Target: the BTB domain of human BTB/POZ domain-containing protein 18.

Target sequence: CDVLLQAEGEAVPAHCCILSACSPFFTERLERERPAQGGKVVLELGGLKISTLRKLVDFLYTSEMEVSQ

Starting nanobody, numbered sequentially along the chain: QVQLVETGGGLVQAGGSLRLSCATSGFGENFDFMGWYRQAPGKERELVASIIVGIFIDYADSVKGRFTISRDNAKNTISLEMNSLKPDDTAVYYCNIIAVGPTAGDNWGQGTQVTVSS

Here is the predicted structure of the unmutated complex.
């Protein structure tokens, strides 16, 4: 995994390609937060509860499988 | 320029229903991460419903089963259908982006007042 999504002091690992495939929101935000030296992107989503974030990630991975693009 | 307008509030009896609407423009990609918040007097603004990437929906426990969020991509609008309203639902309701948390006052609209009488 190359992204850590954070909410409520907890982190959920994810892949940039999965997130970006599902929404331009992630495409823009992941590029904005990309570290200059490389390494994992850390994206703070402080508006979400951690339980919501976990459900969202599960949903996005399922939706990417269905879209095939 | 980011703009949003909340409408649909009003006074209803407990057990009643209301449908709120939020018209947005200038949000771009942030339209994929929108939600409804509410703020009662003396309380902090809280997220009550979210719709993410147009199809992922989540609710605060206090409104689950009673509120329904929906999105019209063609009109850039987000709606909140509120049923079985309770006096505790009395608040000013706002729509805004959820991914960065509550924004500073610059992005918040005037909101729409919902008052539920017993």
């Amino acid at each position: 995994c190359d992204v850590l999504l954070q909410a409520e002091g907890e982190a959920v690992p994810a892949h940039c390609c999965i997130l970006s495939a599902c929404s331009p929101f992630f495409t823009e935000r992941l590029e904005r937060e990309r570290p200059a030296q490389g390494g994992k992107v850390v994206l703070e989503l402080g508006g979400l509860k951690i339980s919501t974030l976990r459900k969202l990630v599960d949903f996005l991975y399922t939706s990417e499988m269905e879209v095939s693009q | 320029q980011v703009q949003l307008v909340e409408t649909g509030g009003g006074l209803v009896q407990a057990g009643g229903s209301l449908r709120l609407s939020c018209a947005t423009s200038g949000f771009g990609e942030n339209f994929d991460f929108m939600g409804w918040y509410r703020q009662a007097p003396g309380k902090e603004r809280e997220l009550v419903a979210s719709i993410i990437v147009g199809i992922f929906i989540d609710y605060a426990d206090s409104v689950k089963g009673r509120f329904t969020i929906s999105r019209d991509n063609a009109k850039n609008t987000i709606s909140l259908e509120m049923n079985s309203l309770k006096p505790d639902d009395t608040a000013v309701y706002y729509c805004n982006i959820i991914a960065v948390g509550p924004t500073a006052g610059d992005n918040w609209g005037q909101g729409t007042q919902v008052t539920v009488s017993s």

All structures and binding changes described here were computed, not measured.

## Mutant 1

The nanobody received p.Asp32Glu + p.Asp58Glu + p.Ile98Arg + p.Val100Leu. Asp32 (CDR1) had hydrogen-bonded to target Ser23, and Asp58 (CDR2) to target Thr52, with a salt bridge to Lys55. In CDR3, Ile98 had rested on target Leu48 and Val100 had grazed Gly47.

The predicted outcome was a gain in binding, making this the working design. In a shifted pose, Glu32 met target Phe25 and Leu45, Leu100 met Phe25 and Glu28, and Arg98 skimmed Gly46 and Gly47. Glu58 kept both polar links. New packing around target Phe25 may have helped.

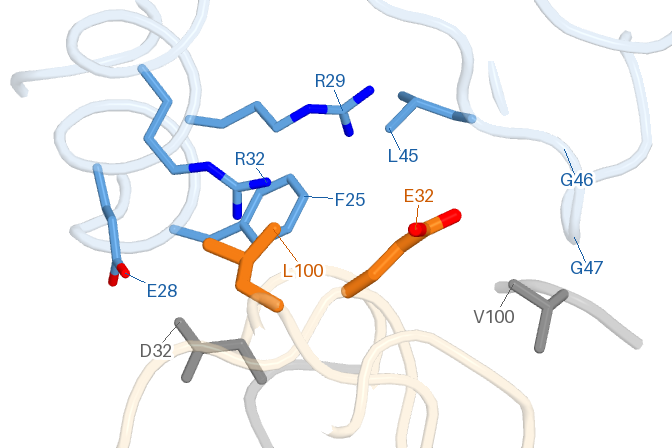
Substitutions p.Asp32Glu + p.Val100Leu near target Phe25 and Leu45, with the old binder overlaid on the new pose (old side chains gray, new orange, target blue). In every panel, a dashed line is a polar contact in that particular model; some don't hold up in repeat predictions, and the text doesn't count them.

## Mutant 2

Before p.Ile55Lys + p.Leu100Ile, Ile55 (CDR2) lay against target Cys22, Phe59 and Leu60, and Leu100 against target Phe25 and Glu28.

The computed verdict was detrimental. No reliable pose emerged, but lysine may have fitted that nonpolar patch poorly.

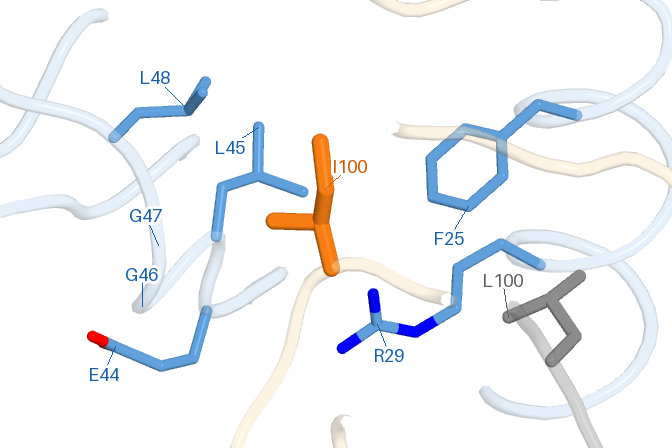
Substitution p.Leu100Ile near target Phe25 and Leu48, overlaid on the earlier pose.

## Mutant 3

The substitutions were p.Phe56Asp + p.Gly101Arg. Phe56 (CDR2) had covered target Lys55, Leu56 and Phe59, while Gly101 (CDR3) had brushed target Arg32.

Of the two designs, the working one was predicted to bind far better. The mutant's placement was uncertain; losing the ring's broad hydrophobic contact was a plausible cause.

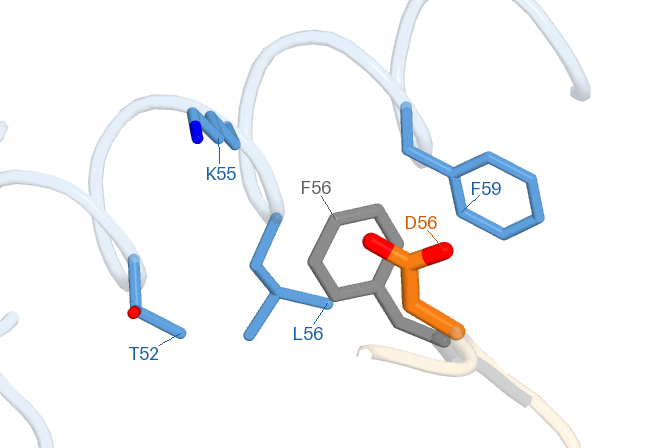
Substitution p.Phe56Asp near target Lys55, Leu56 and Phe59, overlaid on the earlier pose.

## Mutant 4

In p.Glu58Trp + p.Arg98Ser, the outgoing Glu58 had bonded to target Thr52 and Lys55, and Arg98 had lightly touched target Gly46 and Gly47.

Modelled binding was far worse than the working design's, with no dependable pose. Tryptophan cannot form the salt bridge, which may have mattered.

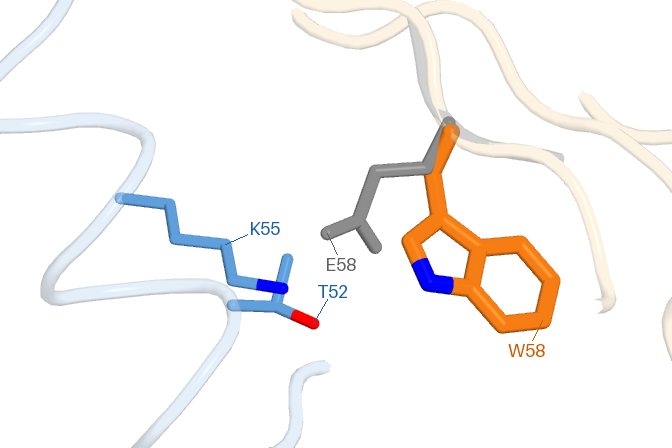
Substitution p.Glu58Trp near target Thr52 and Lys55, overlaid on the earlier pose.

## Mutant 5

This mutant combined p.Asn30Ile + p.Phe56Leu + p.Leu100Tyr + p.Gly101Ser. Asn30 (CDR1) had touched target Pro24 and Phe25 and hydrogen-bonded to Glu28. Phe56 had covered target Lys55, Leu56 and Phe59, Leu100 had met Phe25 and Glu28, and Gly101 had grazed Arg32.

The interface was predicted to bind worse. Tyr100 touched target Phe25 and Arg29 and hydrogen-bonded to Glu33, while Ser101 made no lasting contact. Ile30 lost the bond to target Glu28, and binder Leu56 lost target Lys55; these losses perhaps outweighed the gains.

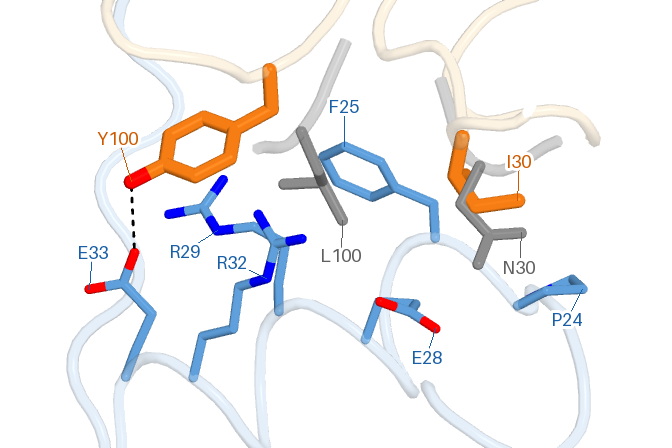
Substitutions p.Leu100Tyr + p.Asn30Ile beside target Pro24, Phe25, Glu28 and Glu33.

## Mutant 6

Next came p.Ile52Glu + p.Phe56Tyr + p.Arg98Lys + p.Gly101Asp. Ile52 (CDR2) had leaned on target Leu48, and Phe56 on Lys55, Leu56 and Phe59. Arg98 and Gly101 had made only glancing contacts.

The predicted result was a large loss of binding, without a settled pose. Extra polarity against the target's leucines may have been costly.

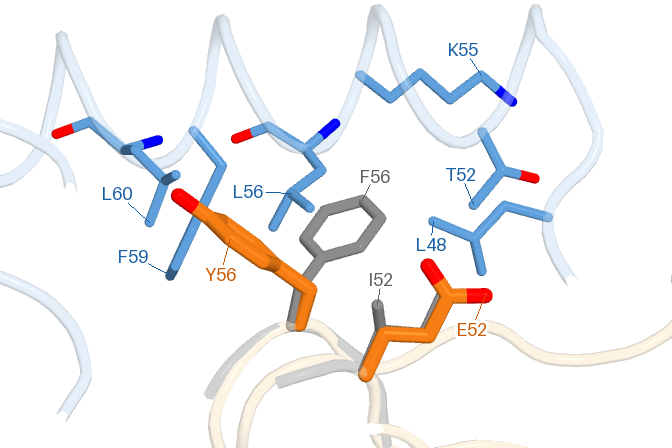
Substitutions p.Phe56Tyr + p.Ile52Glu near target Leu48, Leu56 and Phe59, overlaid on the earlier pose.

## Mutant 7

The set p.Asn30Ile + p.Glu58Pro + p.Leu100Tyr + p.Gly101Arg replaced Asn30 and Leu100, both on target Phe25 and Glu28, Glu58 on target Thr52 and Lys55, and Gly101 near target Arg32.

The computed verdict was strongly detrimental, and the pose was unreliable. Proline removed the acidic group and may also have strained the backbone.

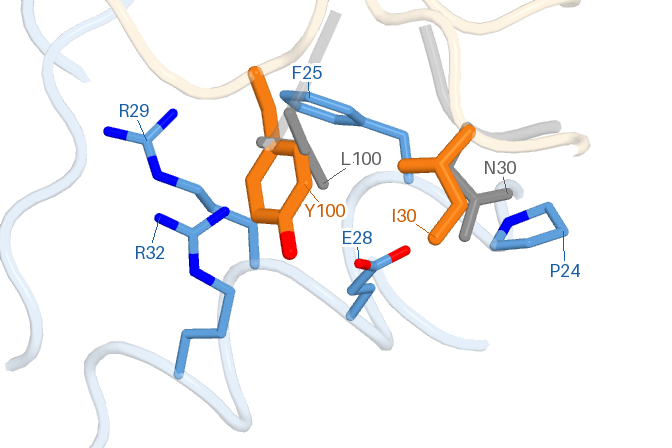
Substitutions p.Leu100Tyr + p.Asn30Ile near target Phe25 and Glu28, overlaid on the earlier pose.

## Mutant 8

Before p.Val53Leu + p.Gly101Tyr, Val53 (CDR2) touched target Phe25, Phe26 and Leu56 and made a backbone hydrogen bond with Ser23. Gly101 only just reached target Arg32.

Of the two designs, the mutant was the better predicted binder and became the working design. Leu53 kept only target Phe25 and Phe26. Tyr101 packed against target Phe25, Glu33, Leu43 and Leu45 and hydrogen-bonded to Glu33, while binder Thr103 bonded to the target's Gly46 backbone. The ring probably filled space glycine had left empty, though neither substitution was tested alone.

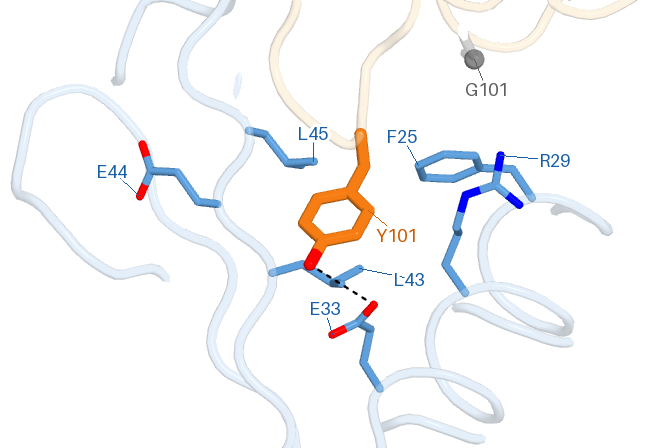
Substitution p.Gly101Tyr among target Phe25, Glu33, Leu43 and Leu45, with the old binder overlaid on the new pose.

## Mutant 9

The pair p.Phe33Leu + p.Arg98Gly replaced Phe33 (CDR1), which sat on target Leu48, and Arg98, by now hydrogen-bonded to the target's Gly47 backbone.

Predicted binding fell far below the working design's, with no trustworthy pose. The smaller residues may have lost hold of this target loop.

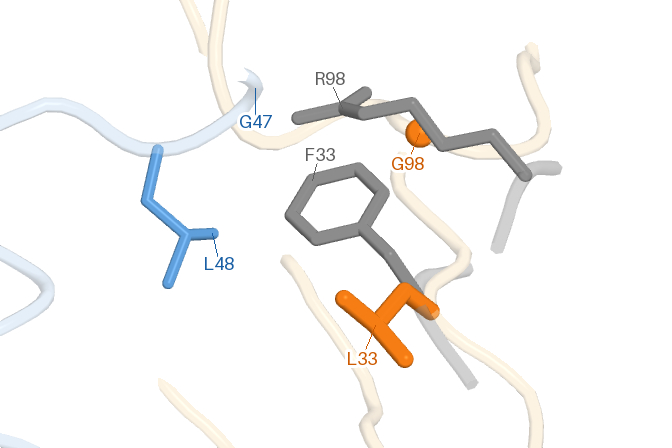
Substitutions p.Phe33Leu + p.Arg98Gly near target Gly47 and Leu48, overlaid on the earlier pose.

## Mutant 10

In p.Phe56Leu + p.Tyr101Phe, the original Phe56 had spanned target Lys55, Leu56 and Phe59. Tyr101 had contacted target Phe25, Leu43 and Leu45 and hydrogen-bonded to Glu33.

The modelled interface bound far worse. Binder Leu56 missed target Phe59. Phe101 gained target Arg29 and Glu44 but lost Leu45 and, lacking a hydroxyl, the Glu33 bond. Either substitution could have been responsible.

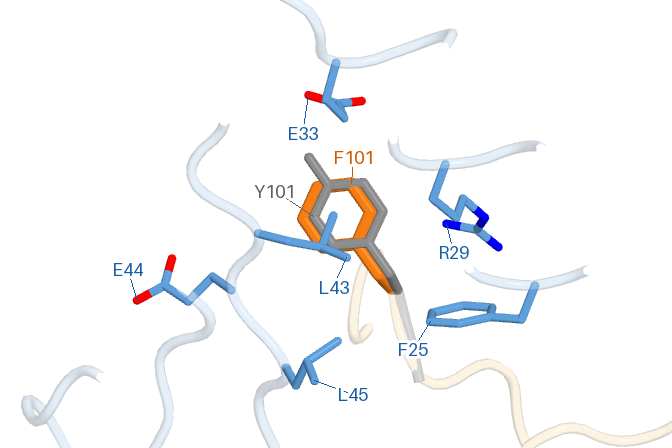
Substitution p.Tyr101Phe beside target Phe25, Arg29, Glu33 and Leu43.

## Mutant 11

The substitutions were p.Glu32Ile + p.Ile55Leu. Glu32 had touched target Phe25 and by now formed a salt bridge with Arg29; Ile55 had rested on target Phe59.

The outcome was a large predicted loss of binding, with the pose unresolved. The missing charge or the altered branching might explain it.

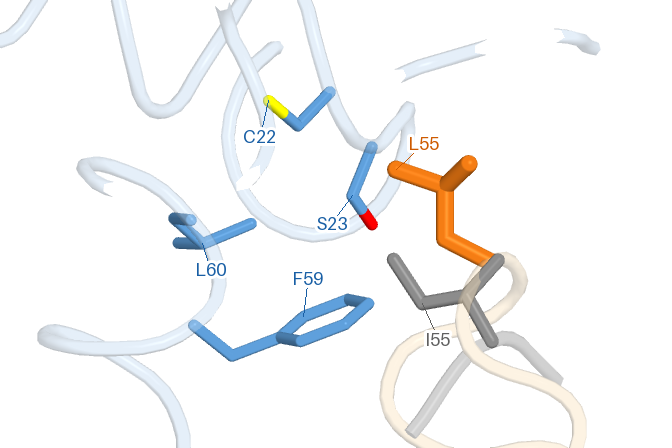
Substitution p.Ile55Leu beside target Cys22, Phe59 and Leu60.

## Mutant 12

Before p.Leu53Tyr + p.Leu100Ser, Leu53 lay on target Phe25 and Phe26, and Leu100 on target Phe25 and Leu48.

The computed verdict was heavily detrimental, and no firm pose emerged. Tyrosine may have been too bulky, or serine too small and polar, for this hydrophobic surface.

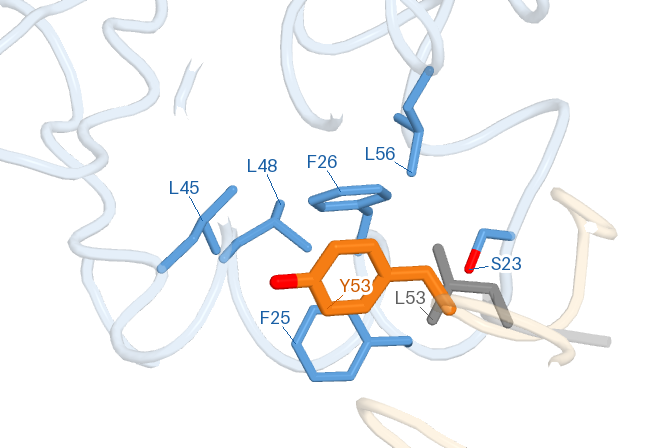
Substitution p.Leu53Tyr beside target Phe25, Phe26 and Leu56.

## Mutant 13

With p.Ile55Leu + p.Glu58Arg, the replaced residues were Ile55, on target Phe59, and Glu58, bonded to target Thr52 and Lys55.

Of the two, the working design was by far the better predicted binder. The mutant's pose was doubtful, but arginine would be expected to repel target Lys55.

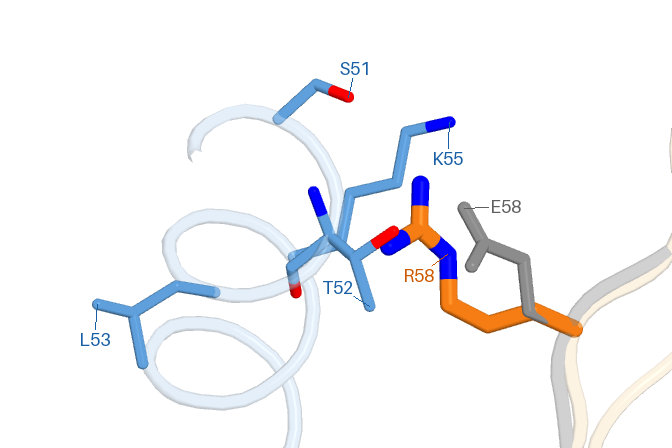
Substitution p.Glu58Arg near target Thr52 and Lys55, overlaid on the earlier pose.

## Mutant 14

The pair p.Glu32Asn + p.Glu58Arg replaced glutamates that had paired with target Arg29 and Lys55, respectively.

Computed binding was far weaker than the working design's, without a credible pose. Losing both salt bridges was a likely reason.

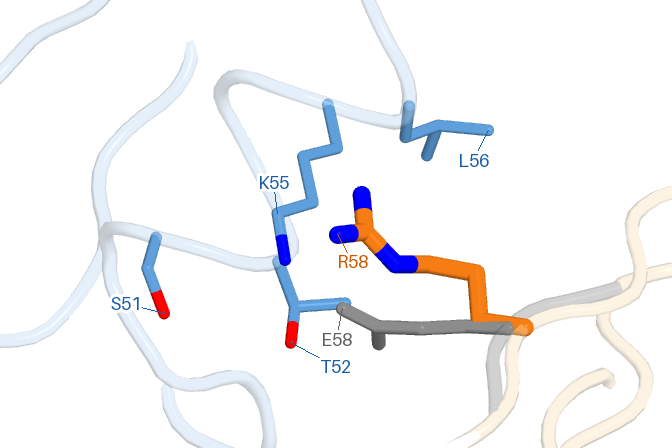
Substitution p.Glu58Arg near target Thr52, Lys55 and Leu56, overlaid on the earlier pose.

## Mutant 15

In p.Leu100Glu + p.Tyr101Ser, both outgoing residues had touched target Phe25. Leu100 had also met target Leu48, and Tyr101 had met Glu33, Leu43 and Leu45.

The interface was predicted to bind much worse, and its geometry was uncertain. CDR3 had probably given up too much hydrophobic packing.

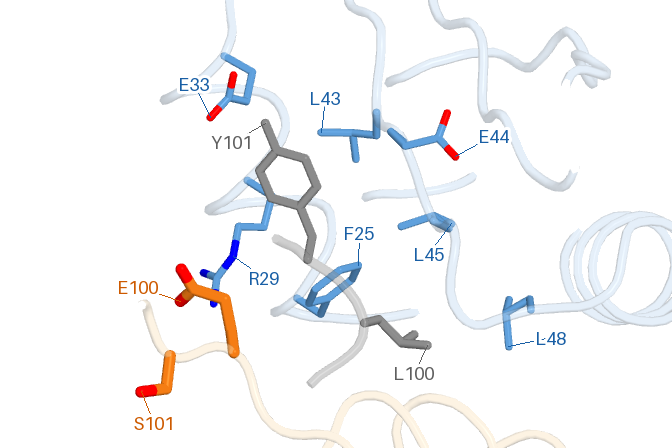
Substitutions p.Tyr101Ser + p.Leu100Glu near target Phe25, Glu33 and Leu48, overlaid on the earlier pose.

## Mutant 16

The substitutions p.Glu29Ala + p.Met34His changed two CDR1 residues with no consistent target contact.

The predicted outcome was a gain in binding, and this became the working design. Neither new residue held a contact, although Glu58 added packing on target Thr52 and Tyr101 a backbone hydrogen bond with target Arg29. The contacts did not clearly explain the gain, which may have been indirect.

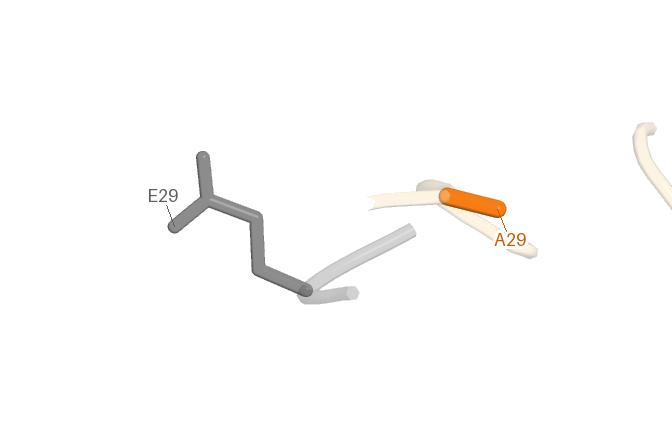
Substitution p.Glu29Ala, with the old binder overlaid on the new pose and no target residue near enough to draw.

## Mutant 17

Before p.Ile55Phe + p.Arg98Tyr, Ile55 touched target Phe59 and Arg98 hydrogen-bonded to the target's Gly47 backbone.

The computed verdict was strongly detrimental, with no reliable pose. The rings may have fitted poorly where isoleucine and the flexible arginine had sat.

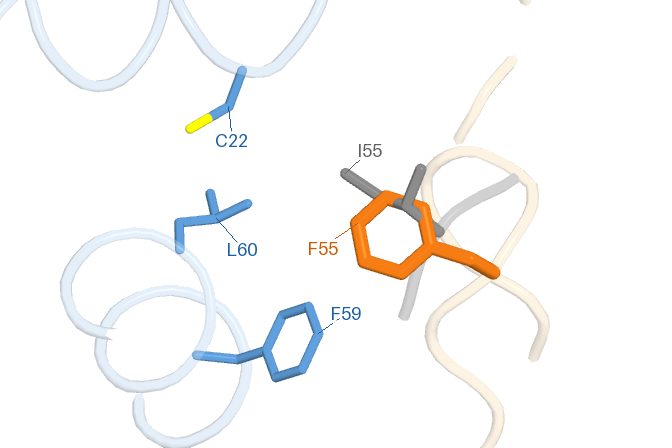
Substitution p.Ile55Phe beside target Cys22, Phe59 and Leu60.

## Final design

The best design was mutant 16, which also carried the substitutions of mutants 1 and 8. It was predicted to bind far better than the starting nanobody, with moderate confidence in its interface.

Final sequence: QVQLVETGGGLVQAGGSLRLSCATSGFGANFEFHGWYRQAPGKERELVASIILGIFIEYADSVKGRFTISRDNAKNTISLEMNSLKPDDTAVYYCNIRALYPTAGDNWGQGTQVTVSS

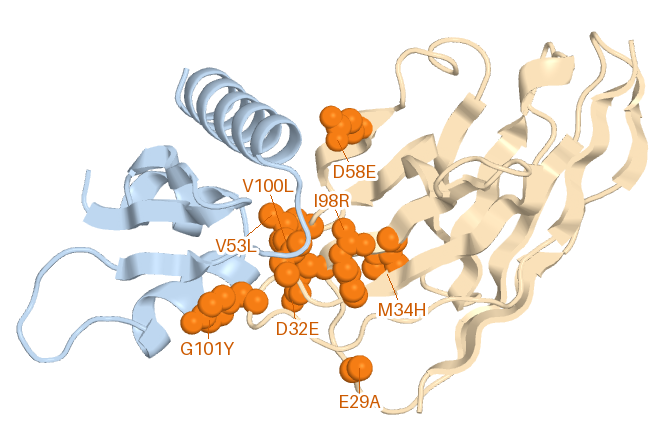
The whole final complex, with the target pale blue, the binder pale orange and side chains differing from the start as orange spheres.

## What the predictions favored

The predictions favored hydrophobic cover of the target's helices and adjoining loop: binder Leu53 and Leu100 on target Phe25, Phe33 on target Leu48, and Ile52, Ile55 and Phe56 across target Leu56 and Phe59. Binder Tyr101 suited the site between target Phe25, Leu43 and Leu45, offering a ring for packing and a hydroxyl for Glu33.

Among polar contacts, they favored acidic side chains at binder positions 32 and 58, facing target Arg29 and Lys55, and hydrogen bonds from Arg98 and Thr103 to the target's Gly47 and Gly46 backbone.

They disfavored removing those acids, putting charges on the hydrophobic patches, or shrinking the rings at binder positions 33, 56 and 101. Even conservative replacements of Ile55 or Phe56 appeared only in weaker predicted binders. Every mutant combined substitutions, so these preferences for individual positions remained inferences.